Nanobody substitutions against a bacterial peptidyl-prolyl cis-trans isomerase

Which surface of the target does the binder cover? The target is a bacterial peptidyl-prolyl cis-trans isomerase, an enzyme family that speeds rotation about the peptide bond before proline. The binder, a nanobody, covers a greasy patch ringed by loops that carry charged and polar residues. All structures and binding outcomes here are computed by a structure prediction model; none is measured.

Target sequence: MKIFKVLSILSIGLLAVSTQAKNVVLHTNYGEIKIALEQEKAPISSQNFLQYSESGFYNGTIFHRVIDGFMVQAGGFEVDMKQKKANAPIHNEANNGLKNLRGTVAMARTSDPHSATSQFFINTVDNDFLNFSAETARGWGYAVFGNVIEGMDVVDKISQVDTGRSGFHRDVPKQEIIIQSVTVE
Starting binder sequence: QVQLVESGGGLVQAGGSLRLSCAASGRLRGILFIGWFRQAQGKEREFVATIAWFGFITYYTNSVKGRFTISRDDATNTVYLQMNSLKPEDTAIYYCAASKTTSRELLTRPKSYIYWGQGTQVTVSS

The predicted pose of the binder on its target:
Amino acid sequence: MKIFKVLSILSIGLLAVSTQAKNVVLHTNYGEIKIALEQEKAPISSQNFLQYSESGFYNGTIFHRVIDGFMVQAGGFEVDMKQKKANAPIHNEANNGLKNLRGTVAMARTSDPHSATSQFFINTVDNDFLNFSAETARGWGYAVFGNVIEGMDVVDKISQVDTGRSGFHRDVPKQEIIIQSVTVE
Amino acid sequence: QVQLVESGGGLVQAGGSLRLSCAASGRLRGILFIGWFRQAQGKEREFVATIAWFGFITYYTNSVKGRFTISRDDATNTVYLQMNSLKPEDTAIYYCAASKTTSRELLTRPKSYIYWGQGTQVTVSS
Repeated sequence: MKIFKVLSILSIGLLAVSTQAKNVVLHTNYGEIKIALEQEKAPISSQNFLQYSESGFYNGTIFHRVIDGFMVQAGGFEVDMKQKKANAPIHNEANNGLKNLRGTVAMARTSDPHSATSQFFINTVDNDFLNFSAETARGWGYAVFGNVIEGMDVVDKISQVDTGRSGFHRDVPKQEIIIQSVTVE
Repeated sequence: QVQLVESGGGLVQAGGSLRLSCAASGRLRGILFIGWFRQAQGKEREFVATIAWFGFITYYTNSVKGRFTISRDDATNTVYLQMNSLKPEDTAIYYCAASKTTSRELLTRPKSYIYWGQGTQVTVSS
């Protein structure tokens, strides 16, 4: 008479759930741009960008401002410079230690440091004049919340397009550069 | 090429005001800052103020803060320098200049500005 003790090896495979930073893919008519988000260092800006991405807000928006040797900006305007109505503004996280280096993604805003909504830009060079220096109107800078991990060549192609004036807006691409859809990975 | 044309200089009594204009034209692609420098008789050209061509970033030399305001009209590609509470020491030739630099520390340096206007005289009498 042998009693077998079944040793239940509960392989709860250690969910080394590394909380991986979420990636966002912009599907544009110029190609794909994959952005890794800085969810730990820029939690407010990252969640804000995810909400616009997941709701489809960015679908059909354009890169409406392109400045060669500086940055490319998107996420606020549809074709013909029609501005989309955005959600309430968010707090500026530019004091998070992230720098406006080439390939980083930052929140665009008005002269009010805490006025960012949907618009973002991708730095095409190192832009140290955008970095946080002090919690003042002059010193707040622009909050980096991610970086391009794939498609920086697409960003560089966008930066080289011909631009001109559209009404009171300068540096508007003459060829429409459209975010067709956005996926979150 | 970029062309910069200053106007609005002249003679004014101490405590008075002038508004300088800098009309920018030509191939403005890649210009990031337009600013003002000045050169008094027998002195080197010195930084006064600069404004981002695309946004809200401005820098001023300490001696003009609170008295001078730099601004921009995007419809006319014009940068303005509103000079209030003028002093005799503000007497100089004022130059408009354009830069492509992204370095904060270089924005006050004449050598980082690649296009220059011909200058406009400002004379402040005591």

How does the starting design sit there? Numbering is sequential along each chain. In the model, the target's Ile67, Phe70 and Phe129 form the greasy centre, with Arg65, Arg138 and Arg170 around it and Asp126 and Asp128 on a neighbouring stretch. The binder's Leu32 and Phe33 (CDR1) and Phe54 (CDR2) cover the centre, Phe56 (CDR2) reaches Thr110 and Ser111, and Thr102 and Arg104 (CDR3) hold the stretch from Val125 to Asn131. Each candidate below is compared with the parent, the best design so far, and replaces it only if predicted to bind better.

1. Does F33H+F54I reduce the binder's affinity for the target? Yes, affinity is predicted to decrease. In the parent, Phe33 in CDR1 lies against the target's Phe129, while Phe54 in CDR2 spans Arg65, Ile67, Phe70 and Phe129. The model gives no reliable placement for the new side chains. A likely reason is a poorer greasy fit, since His is more polar than Phe and Ile has no aromatic ring. The parent stays.

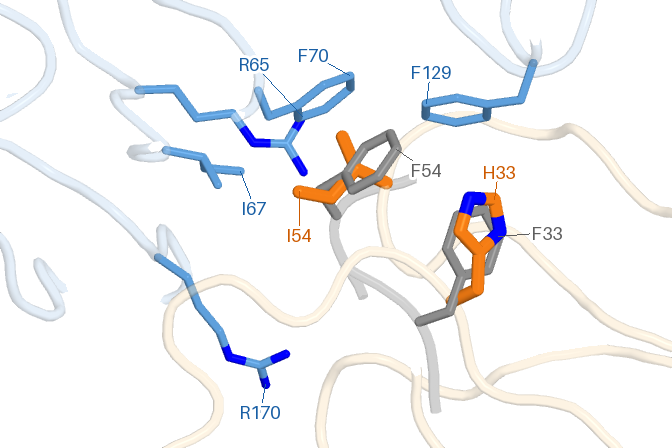
F54I and F33H in close-up, with the old side chains gray, the new ones orange, and target residues Arg65, Ile67, Phe70, Phe129 and Arg170 blue. Throughout, dashed lines are the polar contacts of just the one model drawn; the text goes by what most predictions agree on, which may be fewer bonds.

2. How would one characterise the effect of L32Y+F33G on binding to the target? Strongly unfavourable: predicted binding suffers badly. These CDR1 neighbours cover Phe70 (Leu32) and Phe129 (Phe33) in the parent. The variant's own contacts cannot be read with confidence, but Gly has no side chain to cover Phe129, which probably contributes. The pair does not show how much L32Y matters. The parent stays.

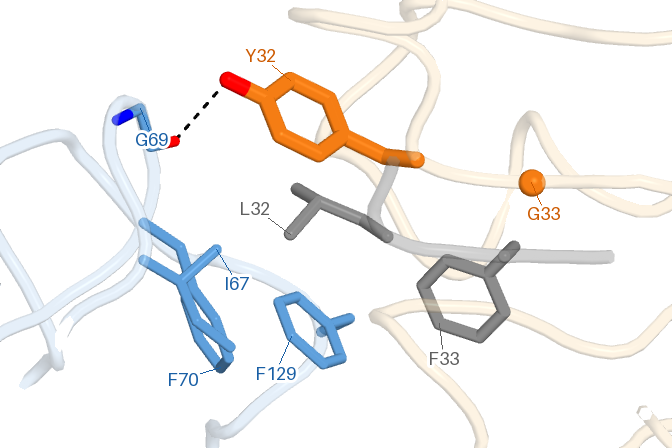
L32Y and F33G in close-up, with target residues Ile67, Gly69, Phe70 and Phe129.

3. True or false: the L32F+T102D variant binds the target less tightly than the parent does? True; it is predicted to bind much less tightly. Leu32 covers Phe70, and Thr102 in CDR3 touches Val125, Asn127 and Phe129 while its side chain hydrogen-bonds to the backbone of Asp126. The new arrangement is unclear. One plausible cause is that Asp102 brings negative charge towards the target's Asp126 and Asp128. The parent is kept.

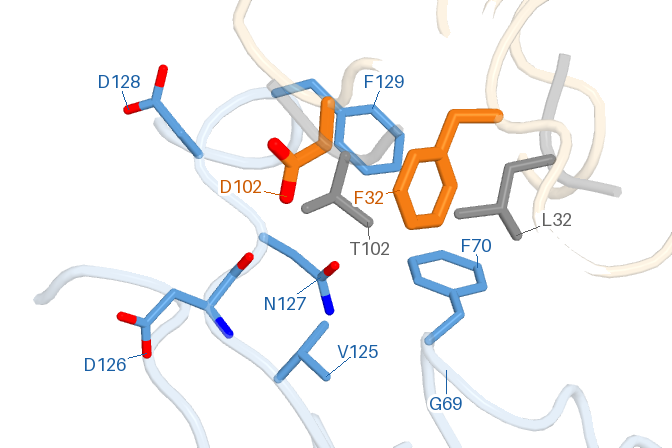
T102D and L32F in close-up, with target residues Gly69, Phe70, Val125, Asp126, Asn127, Asp128 and Phe129.

4. Does the F54Q variant bind the target more tightly than the parent does? No, it is predicted to bind far less tightly. This substitution stands alone, so the loss belongs to position 54, where Phe spans Arg65, Ile67, Phe70 and Phe129. Gln is polar and has no aromatic ring, which probably suits this greasy centre poorly, although its modelled position is uncertain. The parent stays.

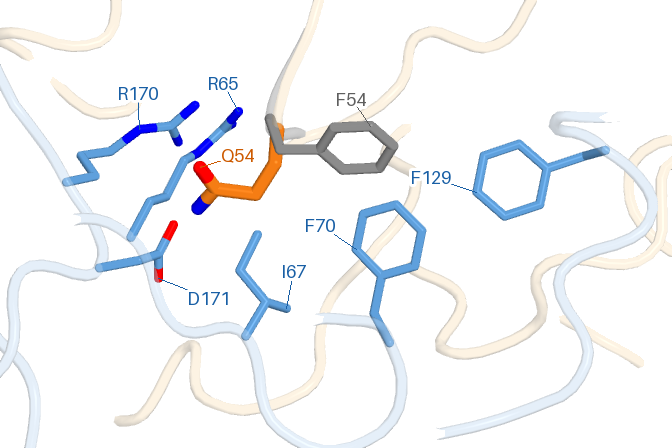
F54Q in close-up, with the variant laid onto the earlier design's pose and target residues Arg65, Ile67, Phe70, Phe129, Arg170 and Asp171 shown.

5. Better, worse or a tie: which tag fits the F33T+W53F variant? Worse, and by a large margin in the prediction. Phe33 rests on the target's Phe129; Trp53, in CDR2, lies against Arg170 and hydrogen-bonds to it through its own backbone. No dependable contacts emerge for the replacements. Thr is much smaller than Phe and probably covers Phe129 less well, but the two substitutions are not separated. The parent is unchanged.

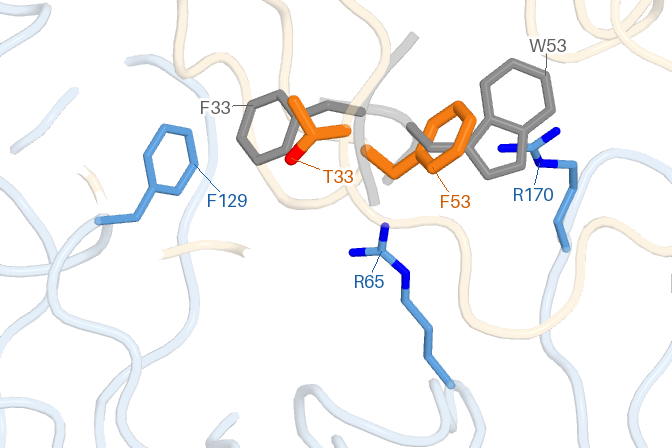
W53F and F33T in close-up, with target residues Arg65, Phe129 and Arg170.

6. Does F54L+R104K strengthen or weaken the complex with the target? It weakens it greatly, according to the prediction. Phe54 covers the greasy centre, while Arg104 in CDR3 hydrogen-bonds to Asp128 through its backbone and to the backbones of Phe129 and Asn131 through its side chain. The variant's contacts are not resolved. Leu is greasy but ringless, which may cost contact; Lys keeps the positive charge, and its share of the loss is unknown. The parent stays.

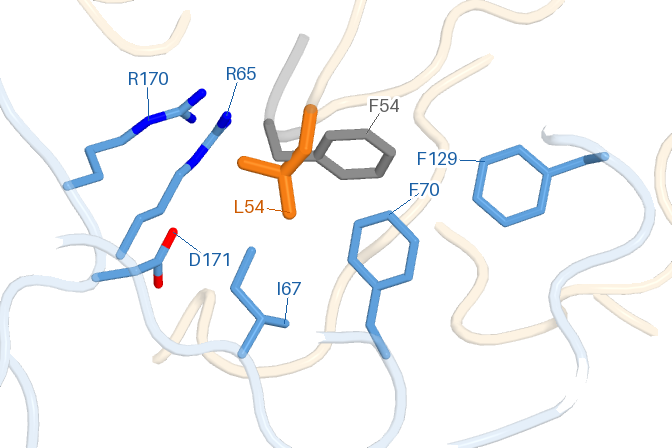
F54L in close-up, with target residues Arg65, Ile67, Phe70, Phe129, Arg170 and Asp171.

7. Does R29G+T58V reduce the binder's affinity for the target? No, predicted affinity seems steady. Arg29 in CDR1 forms a salt bridge with the target's Asp68 and a side-chain hydrogen bond to the backbone of Val161; Gly29 gives these up and only grazes Asp171. In CDR2, Thr58 hardly meets Arg138, whereas Val58 rests against it. The new contact may offset the lost ones, though the pair cannot prove it. With no gain, the parent stays.

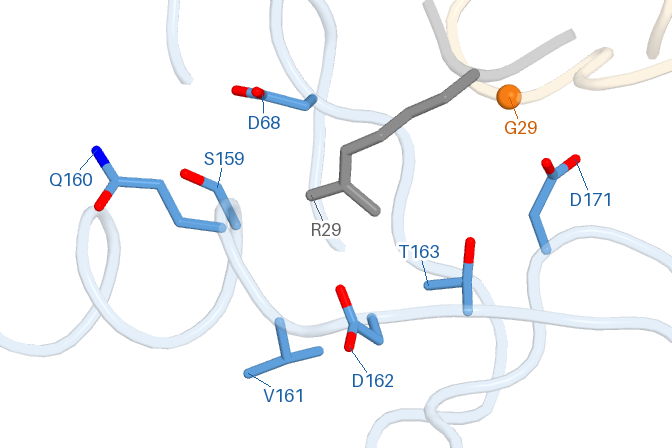
R29G in close-up, with target residues Asp68, Ser159, Gln160, Val161, Asp162, Thr163 and Asp171.

8. How would one characterise the effect of S103R on binding to the target? Unfavourable: binding is predicted to suffer. Ser103, in CDR3, makes only slight contact with Asp128. Arg could in principle attract that acid, yet no trustworthy placement shows it doing so, and the contacts do not explain the loss. The parent is retained.

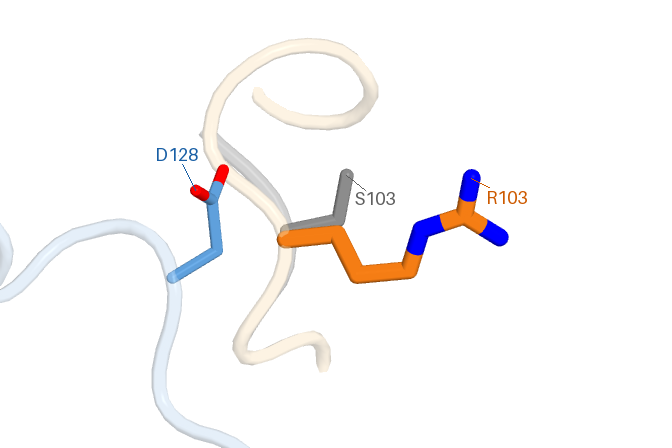
S103R in close-up, with target residue Asp128.

9. True or false: the F54Y+R104Y variant binds the target less tightly than the parent does? True; it is predicted to bind far less tightly. Tyr54 keeps an aromatic ring but adds a polar hydroxyl at the greasy centre, while Tyr104 removes the positive charge beside Asp128. Either change could hurt. The uncertain model and the paired substitutions leave the blame undivided. The parent stays.

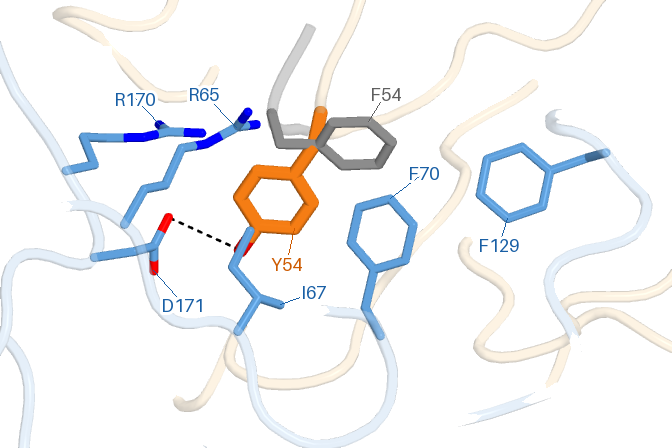
F54Y in close-up, with target residues Arg65, Ile67, Phe70, Phe129, Arg170 and Asp171.

10. Does the F56V+Y59L variant bind the target more tightly than the parent does? No, less tightly, by prediction. Both positions are in CDR2. Phe56 lies against Thr110 and Ser111, but Val56 keeps only Ser111, as might be expected of a smaller side chain. Tyr59 brushes Phe129, and Leu59 has no lasting contact. The loss cannot be assigned to one substitution. The parent stays.

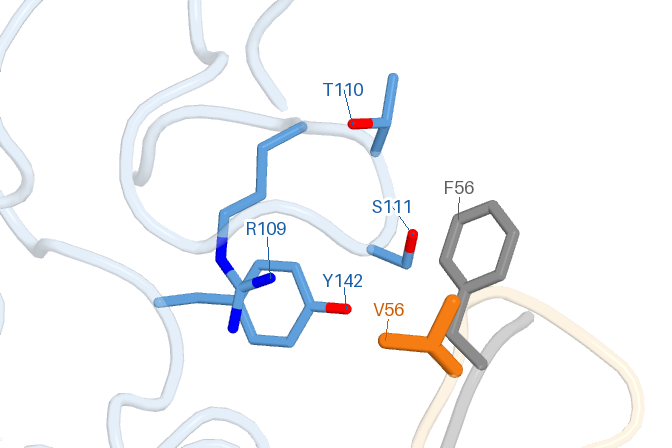
F56V in close-up, with target residues Arg109, Thr110, Ser111 and Tyr142.

11. Better, worse or a tie: which tag fits the G55A+T58D variant? Better, by a large predicted margin. In CDR2, Gly55 scarcely meets Arg65, whereas Ala55 rests on Tyr142; Thr58 only brushes Arg138, whereas Asp58 forms a salt bridge with it. Phe56 gains a backbone hydrogen bond to Tyr142 and Asn77 one to Arg170, while Trp53 loses its contacts with Arg170 and Arg29 its bond to Val161. Opposite charges at Asp58 and Arg138 probably help, but the pair shares the credit. Both substitutions carry forward in the new parent.

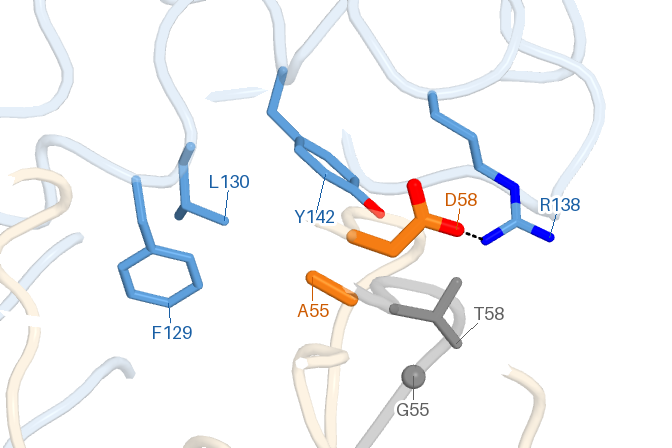
G55A and T58D in close-up, with target residues Phe129, Leu130, Arg138 and Tyr142.

12. Does L32Y+F56W strengthen or weaken the complex with the target? It weakens it greatly in the prediction. Tyr32 still covers Phe70 and adds a side-chain hydrogen bond to the backbone of Gly69; Trp56 keeps the contacts of Phe56 with Thr110, Ser111 and Tyr142. Elsewhere, Tyr59 loses its bond to the backbone of Phe129, and Thr102 loses its bond to the backbone of Asp126 and its contact with Asn127. The larger side chains may disturb their neighbours. The parent stays.

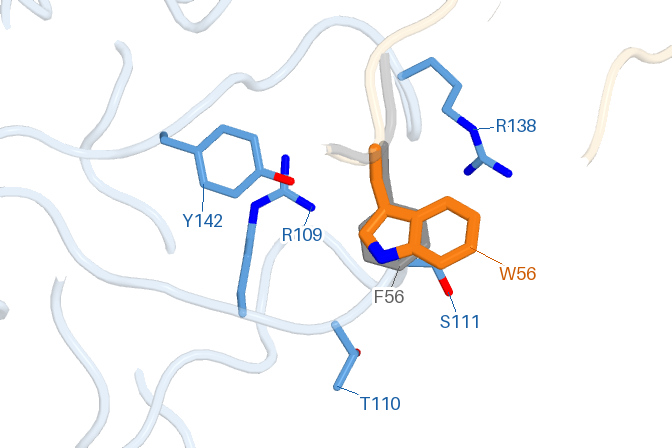
F56W in close-up, with target residues Arg109, Thr110, Ser111, Arg138 and Tyr142.

13. Does R104N reduce the binder's affinity for the target? Yes, affinity is predicted to decrease. Asn104 keeps the backbone hydrogen bond to Asp128 and touches Asp128 and Phe129, but the side-chain bonds of Arg104 to the backbones of Asp128 and Asn131 vanish. Tyr59 also loses its bond to Phe129. Asn is shorter and uncharged, which probably explains part of the loss. The parent stays.

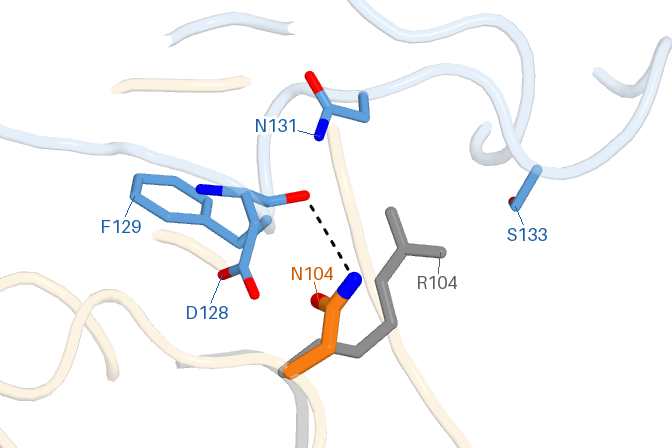
R104N in close-up, with target residues Asp128, Phe129, Asn131 and Ser133.

14. How would one characterise the effect of Y59K+T102D on binding to the target? Strongly unfavourable: predicted binding suffers badly. Lys59 loses the side-chain bond of Tyr59 to the backbone of Phe129. Asp102 still touches Phe129 and gains a backbone-to-backbone bond with it, but loses the side-chain bond to Asp126 and the contact with Asn127. Negative charge near the target's acids is a likely burden, though Y59K may share the blame. The parent stays.

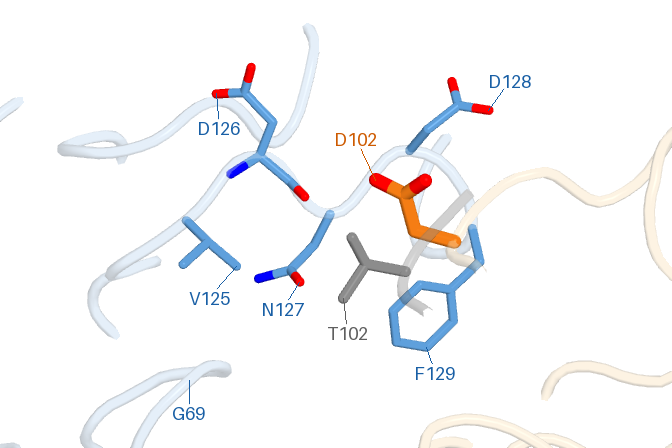
T102D in close-up, with target residues Gly69, Val125, Asp126, Asn127, Asp128 and Phe129.

15. True or false: the A55I+Y59F variant binds the target less tightly than the parent does? True; it is predicted to bind less tightly. Ile55 leaves Tyr142 for Phe70, Phe129 and Leu130. Phe59 lies on Phe129 but, lacking a hydroxyl, cannot keep the side-chain bond of Tyr59 to that residue's backbone, a plausible cost. New contacts from Trp53 to Arg170 and from Tyr60 to Arg138 do not rescue the pair. The parent stays.

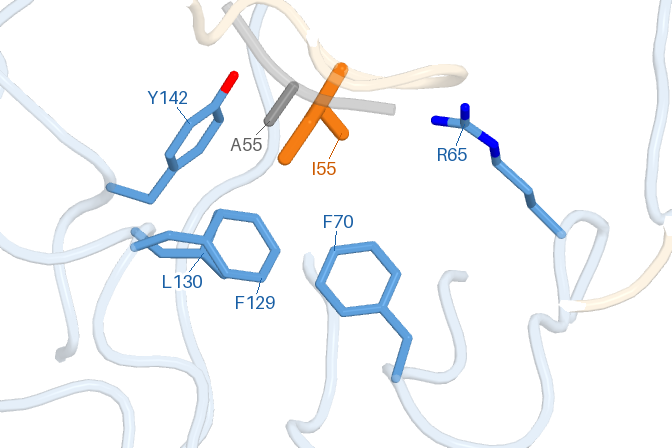
A55I in close-up, with target residues Arg65, Phe70, Phe129, Leu130 and Tyr142.

16. Does the W53L variant bind the target more tightly than the parent does? Yes, more tightly, by prediction. Trp53 now only skims Arg170, and Leu53 has no steady contact with the target at all. Little is therefore given up, but the contacts do not explain why binding should improve. As a lone substitution it earns the credit, and Leu53 joins the new parent.

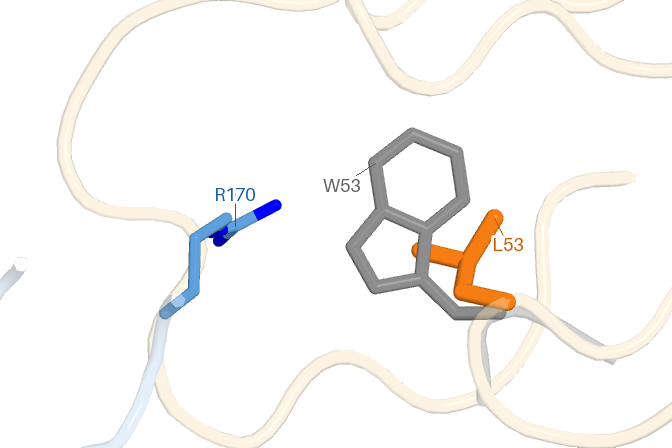
W53L in close-up, with target residue Arg170.

17. Better, worse or a tie: which tag fits the A52V+S103A variant? Worse, by a large predicted margin. Val52, in CDR2, rests on Phe129, which Ala52 only grazes, and Leu32 also reaches Phe129. Ala103 stays as marginal to Asp128 as Ser103 was. However, the binder's Glu105 now sits near Asp128, and these like charges may count against the variant. The pair leaves the cause open. The parent stays.

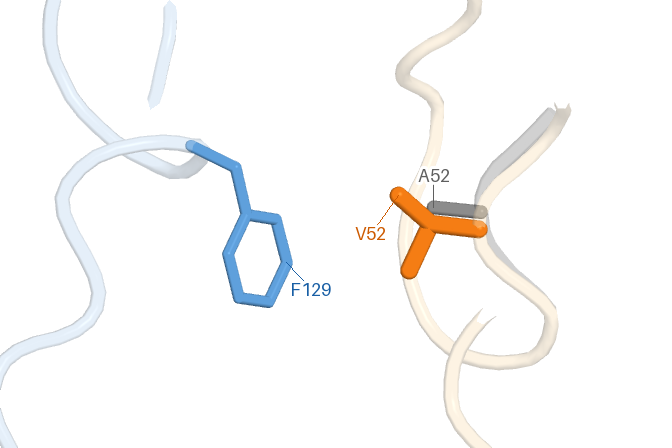
A52V in close-up, with target residue Phe129.

18. Does F54H+I57V strengthen or weaken the complex with the target? It strengthens it, according to the prediction. His54 touches Ile67 and Phe70 and hydrogen-bonds to Arg65 through its backbone, where Phe54 rested on Arg65 and Ile67. Val57 keeps Phe129 but drops the contacts of Ile57 with Leu130 and Tyr142. His retains an aromatic ring, which may help it suit this spot, but the gain belongs to the pair. Both substitutions carry forward.

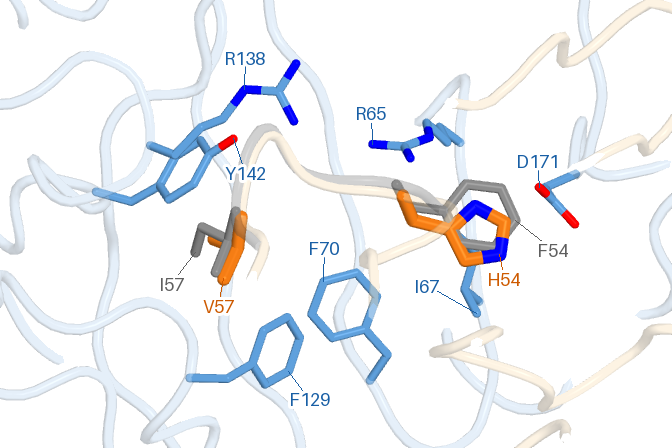
F54H and I57V in close-up, with target residues Arg65, Ile67, Phe70, Phe129, Arg138, Tyr142 and Asp171.

Which design is best overall? It is the last parent, carrying W53L+F54H+G55A+I57V+T58D, and it is predicted to bind far better than the starting design.

Final binder sequence: QVQLVESGGGLVQAGGSLRLSCAASGRLRGILFIGWFRQAQGKEREFVATIALHAFVDYYTNSVKGRFTISRDDATNTVYLQMNSLKPEDTAIYYCAASKTTSRELLTRPKSYIYWGQGTQVTVSS

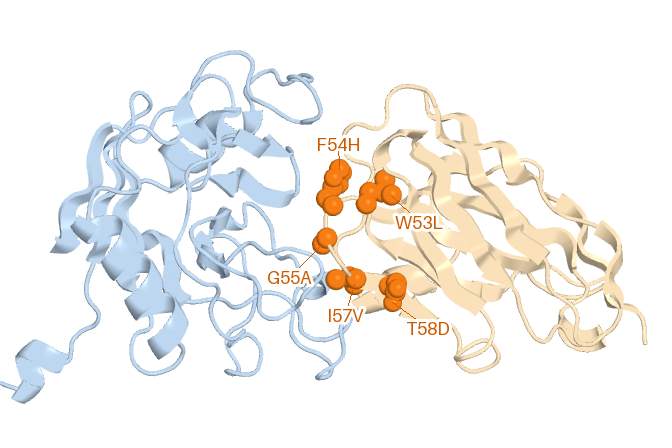
The whole final complex, with the target pale blue, the binder pale orange, and the side chains that differ from the start shown as orange spheres.

What does this target want from a binder? The predictions favour greasy cover over Phe70 and Phe129, supplied by Leu32 and Phe33; every replacement tried there loses, though always in a pair. Position 54 favours an aromatic side chain: Gln fails alone, Ile and Leu fail in pairs, and His succeeds beside Val57. Aromaticity may not suffice, since Tyr54 fails together with R104Y.

Around that centre, small Ala55 against Tyr142 and acidic Asp58 facing Arg138 are favoured as a pair, while the larger Ile55 appears in a losing one. Phe56 is best kept, as both Val and Trp appear in losing pairs. Leu53 is favoured over Trp even without a steady contact.

In CDR3, Thr102 and Arg104 look worth keeping for their hydrogen bonds to the stretch from Asp126 to Asn131. Asn104 loses on its own, and Asp102 loses in both pairs tried. The predictions therefore advise against adding negative charge beside Asp126 and Asp128, against polar, ringless side chains at position 54, and against assuming that an extra contact means tighter binding.